Biochemist: The target is a type II toxin-antitoxin system VapC family toxin from Brevundimonas.

Target sequence: MVNAYLDASVLYSVLIADTHSERVGAWLVDGPTVTFSLWTLTETSSALSHAQRTGRITAGERRGAEIEMDRLLDPTRPDAVIGPEDFLEARRLLERHTTLRAPDALHLAIAEREGWALATLDRGLAAAAEQQGVTLALP

Starting nanobody, numbered sequentially: QVQLVESGGGLVQAGGSLRLSCAASGFTGGIYVMAWYRQAPGKEREWVAAINSIGNYTKYADSVKGRFTISRDNAKNTVYLQMNSLKPEDTAVYYCYVKKRGEYWGQGTQVTVSA

Structural biologist: The structures, and every verdict on whether a change helps, harms or leaves binding alone, are computed rather than measured.

Biochemist: The first trial puts arginine in place of Lys100 in the binder's CDR3, where the lysine has no lasting target contact. What happens?

Structural biologist: It is predicted to boost binding, giving the new working design. Arg100 and its neighbour Arg101 both gain salt bridges to the target's Asp74. Arginine's broad charged tip probably reaches that carboxylate more readily.

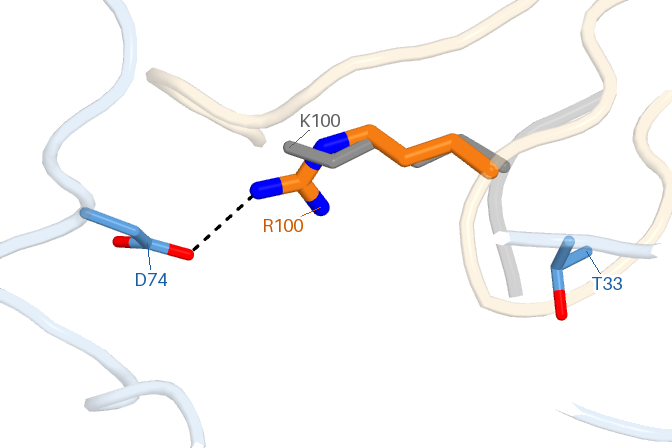
Arginine in place of Lys100 near target Thr33 and Asp74, with the old side chain gray, the new orange and target residues blue. Each close-up shows one of several predicted models, with close polar atoms joined by dashes; the discussion ignores those that don't recur across predictions.

Biochemist: And serine in place of Ala50, a CDR2 residue that grazes the target's Val29?

Structural biologist: Predicted binding is stronger, so serine stays. It too only grazes Val29. The binder's Tyr57 and Asn74 gain hydrogen bonds to target Glu22 and Glu68 respectively, while other contacts lapse, so any benefit seems indirect.

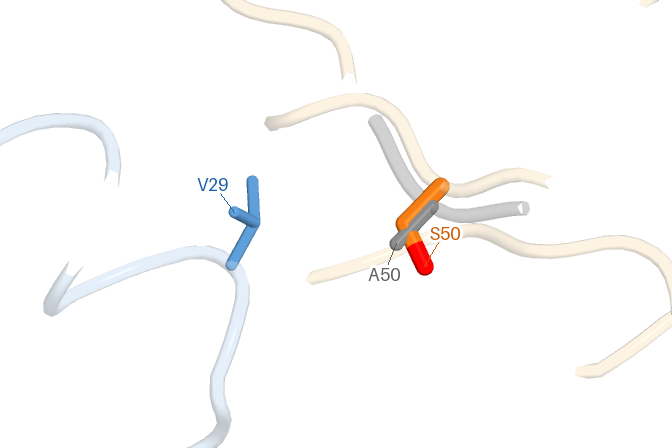
Serine in place of Ala50, beside target Val29.

Biochemist: In CDR1, Gly30 hydrogen-bonds to the target's Leu72, backbone to backbone. What about serine in place of Gly30?

Structural biologist: The predicted effect is negative, and glycine remains. That bond survives, but the binder's Ile31 loses contact with target Val34 and Phe36. Even a small side chain may disturb how this loop sits.

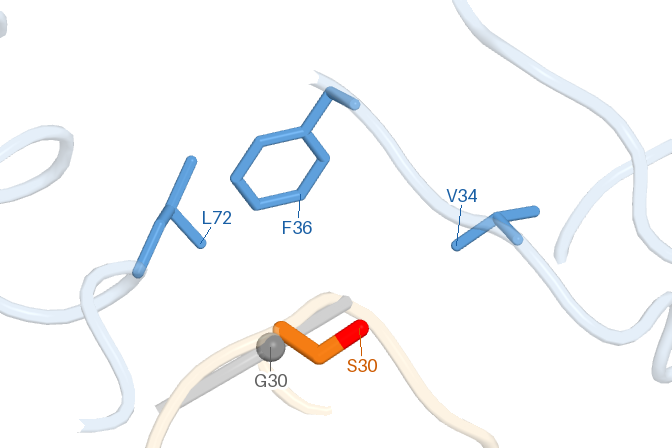
Serine in place of Gly30, with target Val34, Phe36 and Leu72.

Biochemist: Thr28, also in CDR1, brushes the target's Leu73, Asp74 and Pro75. How does valine in place of Thr28 fare?

Structural biologist: Predicted binding is essentially unchanged, so we keep threonine. Valine rests against Pro75, but that nonpolar contact apparently adds little.

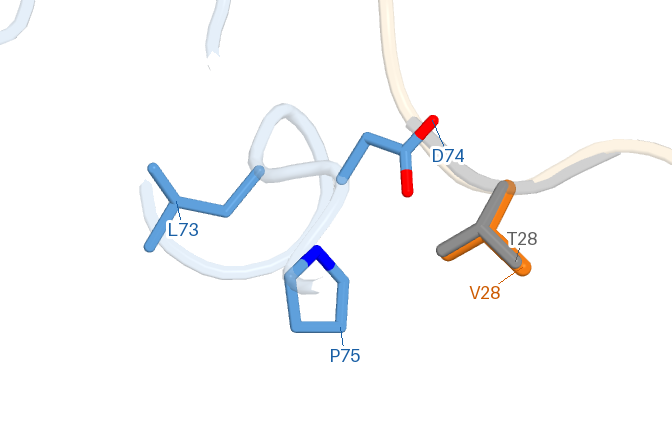
Valine in place of Thr28, near target Leu73, Asp74 and Pro75.

Biochemist: What about asparagine in place of Ile31, which nestles among the target's Leu28, Val34, Phe36 and Leu72?

Structural biologist: It is predicted to weaken binding severely and is discarded. No reliable placement of the nanobody emerges. A polar amide would presumably give up its water with little reward among those hydrophobic side chains.

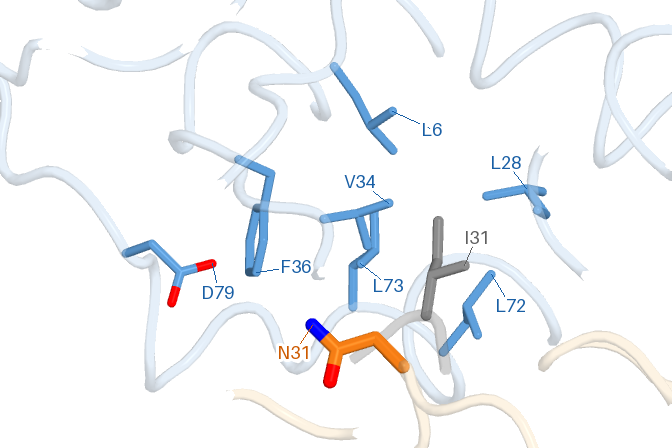
Asparagine in place of Ile31, with target residues including Leu28, Val34, Phe36 and Leu72.

Biochemist: Back at the glycine bonded to the target's Leu72, what does isoleucine in place of Gly30 do?

Structural biologist: It comes out far behind in the prediction, so glycine stays. How the variant would dock is uncertain. Together with serine, this suggests a spot with little room, or a backbone shape that needs glycine.

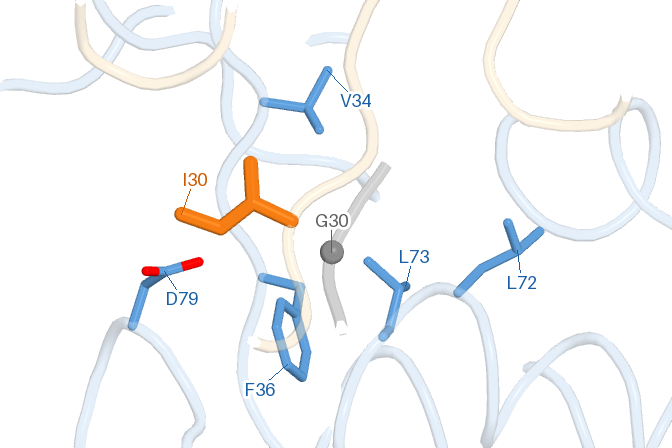
Isoleucine in place of Gly30, with target residues including Val34, Phe36 and Leu72.

Biochemist: Asn56 in CDR2 hydrogen-bonds to the backbone of the target's Val14. Suppose we have glycine in place of Asn56?

Structural biologist: That is predicted to strengthen binding and joins the working design. Gly56 has no persistent target contact, but the binder's Asn52 gains hydrogen bonds to the backbone of target Gly25 and Val29, and leans on Leu28. Glycine may let the loop settle better, outweighing the lost bond.

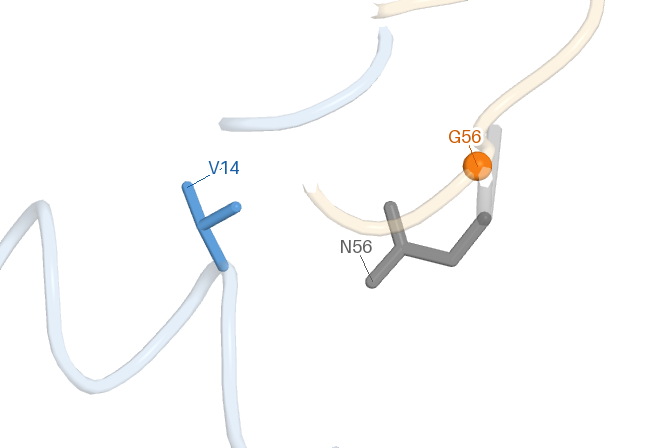
Glycine in place of Asn56, near target Val14.

Biochemist: In this design, the binder's Thr28 lies against target Pro75. How about arginine in place of Thr28?

Structural biologist: The predicted effect is neutral, and threonine is retained. Arginine also lies against Pro75, without bridging to the target's nearby Asp74. As with valine, the position seems tolerant.

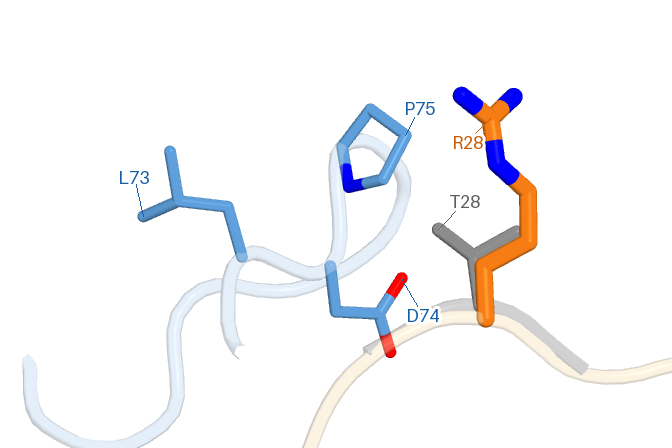
Arginine in place of Thr28, near target Leu73, Asp74 and Pro75.

Biochemist: Then leucine in place of Asn52, the residue bonding to the target's backbone at Gly25 and Val29 while touching Leu28 and Val29?

Structural biologist: Predicted binding holds about level, so asparagine stays. Leucine loses the hydrogen bonds but still contacts Leu28 and Val29. Burying a hydrophobic side chain may make up the difference.

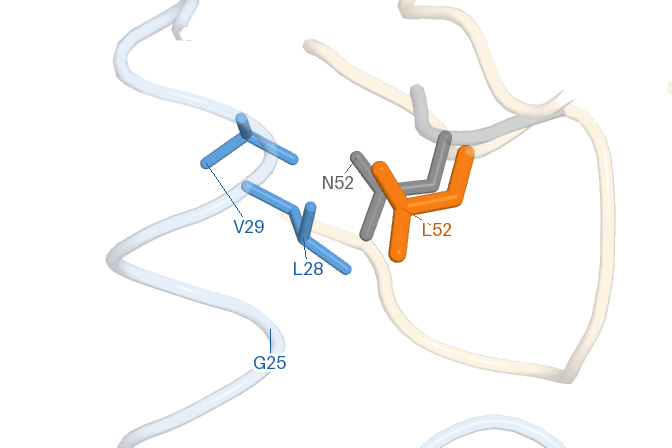
Leucine in place of Asn52, with target Gly25, Leu28 and Val29.

Biochemist: Tyr57 in CDR2 lies along the target's helix at Glu22, Gly25, Ala26 and Val29, hydrogen-bonding to Glu22. What comes of leucine in place of Tyr57?

Structural biologist: It is predicted to diminish binding sharply, and we keep tyrosine. Leucine reaches only Gly25 and Val29. It probably cannot replace a flat ring covering small helix residues, or the hydroxyl meeting Glu22.

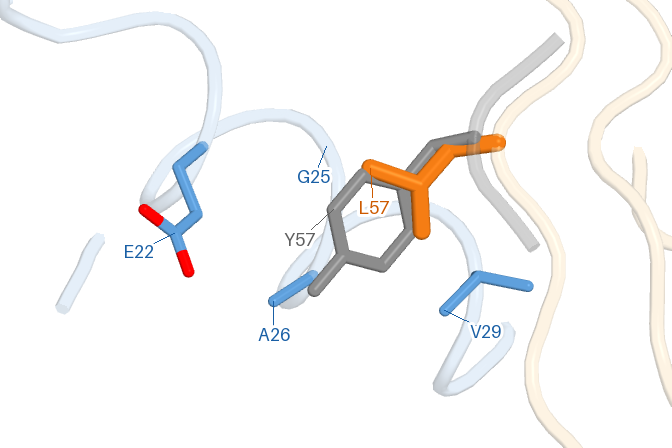
Leucine in place of Tyr57, with target Glu22, Gly25, Ala26 and Val29.

Biochemist: And proline in place of Arg100, which forms the salt bridge to the target's Asp74?

Structural biologist: Predicted binding is much weaker, so arginine stays. Proline makes no stable contact, and the nanobody shifts: its Gly30 bonds to target Arg71 instead of Leu72, and its Ile31 leaves target Phe36. Both the missing charge and proline's constrained backbone could contribute.

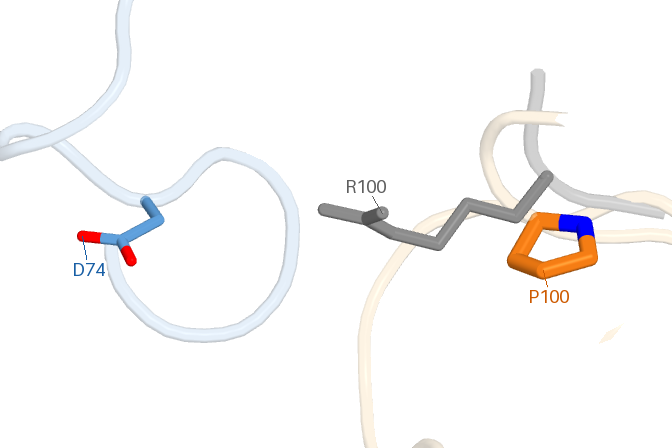
Proline in place of Arg100, near target Asp74.

Biochemist: The binder's Ser50 just skims target Val29. What does arginine in place of Ser50 bring?

Structural biologist: No real difference in the prediction, and serine remains. Arginine hydrogen-bonds to the backbone of Val29, but confining such a flexible side chain may offset the gain.

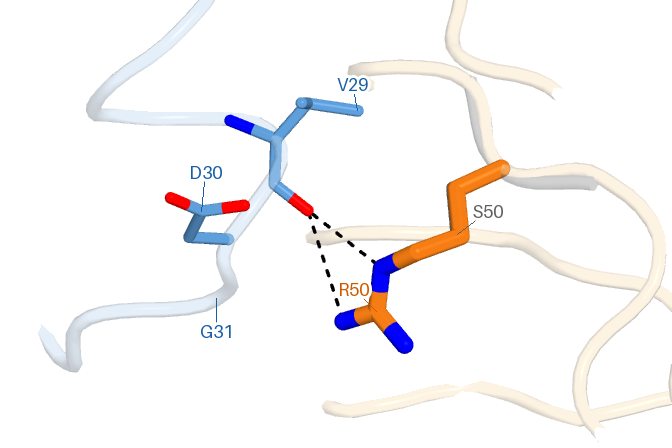
Arginine in place of Ser50, with target Val29, Asp30 and Gly31.

Biochemist: Ile54 in CDR2 sits against the target's Val14, Leu15, Glu68 and Leu72. What about phenylalanine in place of Ile54?

Structural biologist: It finishes roughly even in the prediction, so isoleucine is kept. The ring trades Glu68 for the target's Leu11, while the binder's Asn52 swaps its backbone partners for target Leu28. This hydrophobic patch seems to accept either shape.

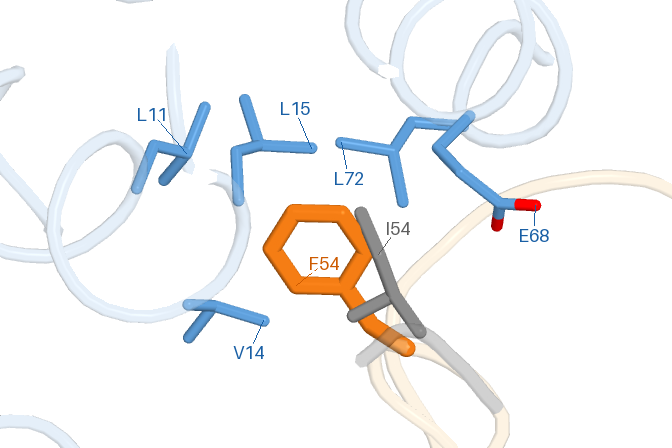
Phenylalanine in place of Ile54, with target Leu11, Val14, Leu15, Glu68 and Leu72.

Biochemist: Returning to the tyrosine spanning the target's helix from Glu22 to Val29, how does asparagine in place of Tyr57 do?

Structural biologist: It comes out behind in the prediction and is dropped. Asparagine touches only Gly25. Both replacements lose Glu22 and Ala26, suggesting that tyrosine's reach matters, though the contacts don't explain why leucine fares worse.

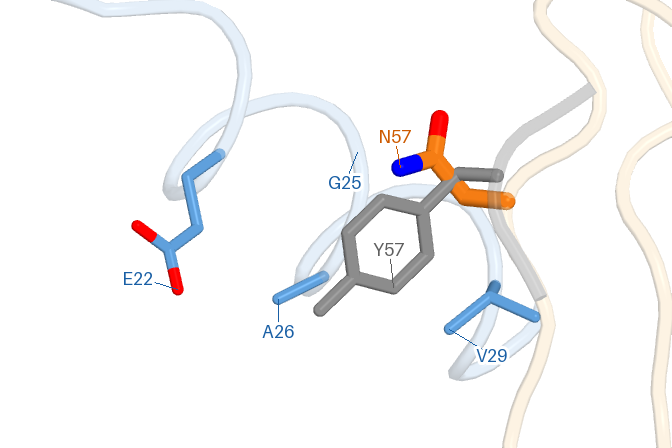
Asparagine in place of Tyr57, with target Glu22, Gly25, Ala26 and Val29.

Biochemist: The binder's Lys59 touches target Val29 and forms a salt bridge with Asp30. What of methionine in place of Lys59?

Structural biologist: The predicted effect is negative, so lysine stays. Methionine keeps the Val29 contact but loses the bridge, and the binder's Asn52 lets go of Val29. Since methionine is similarly long, charge is the likely difference.

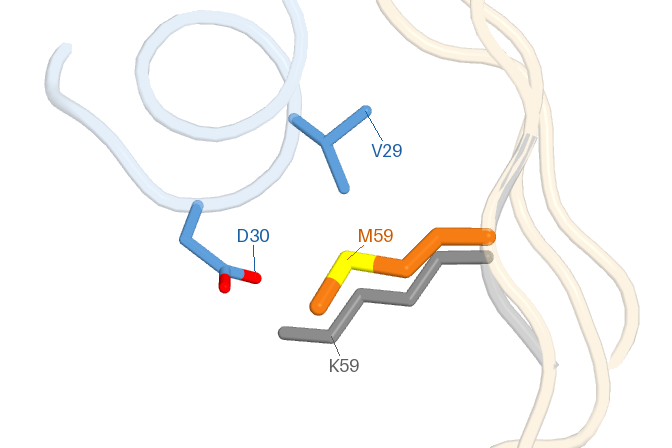
Methionine in place of Lys59, with target Val29 and Asp30.

Biochemist: Gly29 in CDR1 lightly touches the target's Arg71, Leu72 and Leu73. How does leucine in place of Gly29 turn out?

Structural biologist: It is predicted to weaken binding greatly and is set aside. With no trustworthy arrangement of the complex, the cause is unclear. Leucine may crowd the target or distort the loop.

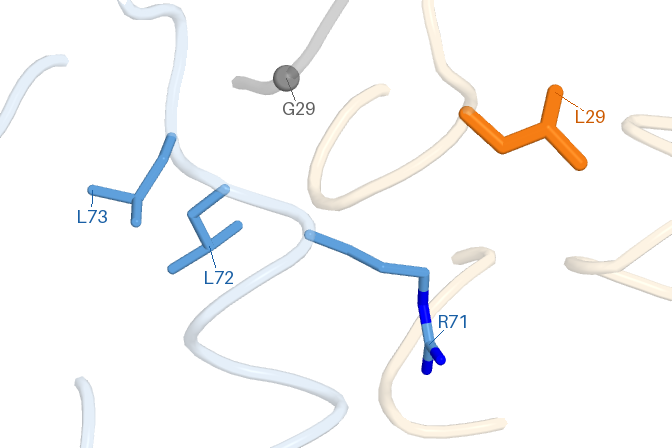
Leucine in place of Gly29, overlaid on the earlier design's pose, with target Arg71, Leu72 and Leu73.

Biochemist: And arginine in place of Val33, the CDR1 residue resting on the target's Val29?

Structural biologist: Predicted binding is weaker, and valine remains. Arginine keeps that contact and adds a hydrogen bond to Val29's backbone, but the binder's Tyr57 and Lys99 lose their bonds to target Glu22 and Gly31 respectively. Its bulk may unsettle its neighbours.

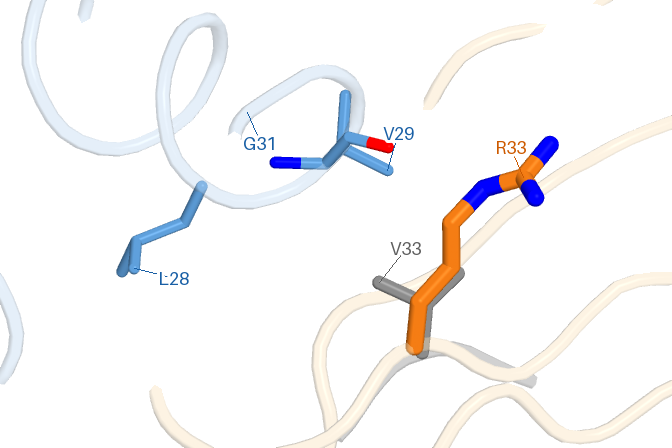
Arginine in place of Val33, with target Leu28, Val29 and Gly31.

Biochemist: Which design is best overall?

Structural biologist: The one with arginine in place of Lys100, serine in place of Ala50 and glycine in place of Asn56. It comes out far ahead of the start in the prediction, with a confidently modelled interface.

Final sequence: QVQLVESGGGLVQAGGSLRLSCAASGFTGGIYVMAWYRQAPGKEREWVASINSIGGYTKYADSVKGRFTISRDNAKNTVYLQMNSLKPEDTAVYYCYVKRRGEYWGQGTQVTVSA

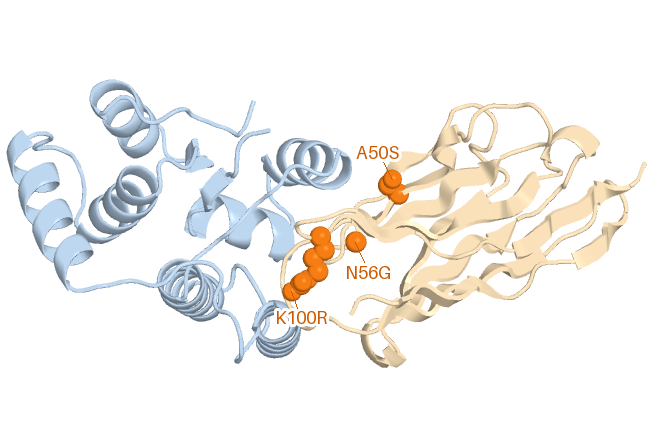
The whole final complex, target pale blue and binder pale orange, with side chains that differ from the start as orange spheres.

Biochemist: So what does this target want from a binder?

Structural biologist: The predictions favor hydrophobic contacts supported by well-placed charges. The binder's Ile31 meets target Val34, Phe36 and Leu72, while isoleucine or phenylalanine at binder position 54 covers target Val14 and Leu15. Along the target's helix, they favor the binder's Tyr57 reaching Glu22 and its compact Val33 against Val29. The binder's Lys59 and Arg100 pair with target Asp30 and Asp74 respectively.

Within the binder, glycine is preferred at 29, 30 and 56, and serine over alanine at 50, while 28 and 52 tolerate the alternatives tried. The predictions argue against side chains at 29 or 30, a polar residue at 31, a long charged one at 33, smaller ones at 57, an uncharged one at 59 and proline at 100. An added hydrogen bond alone is no guarantee of stronger predicted binding.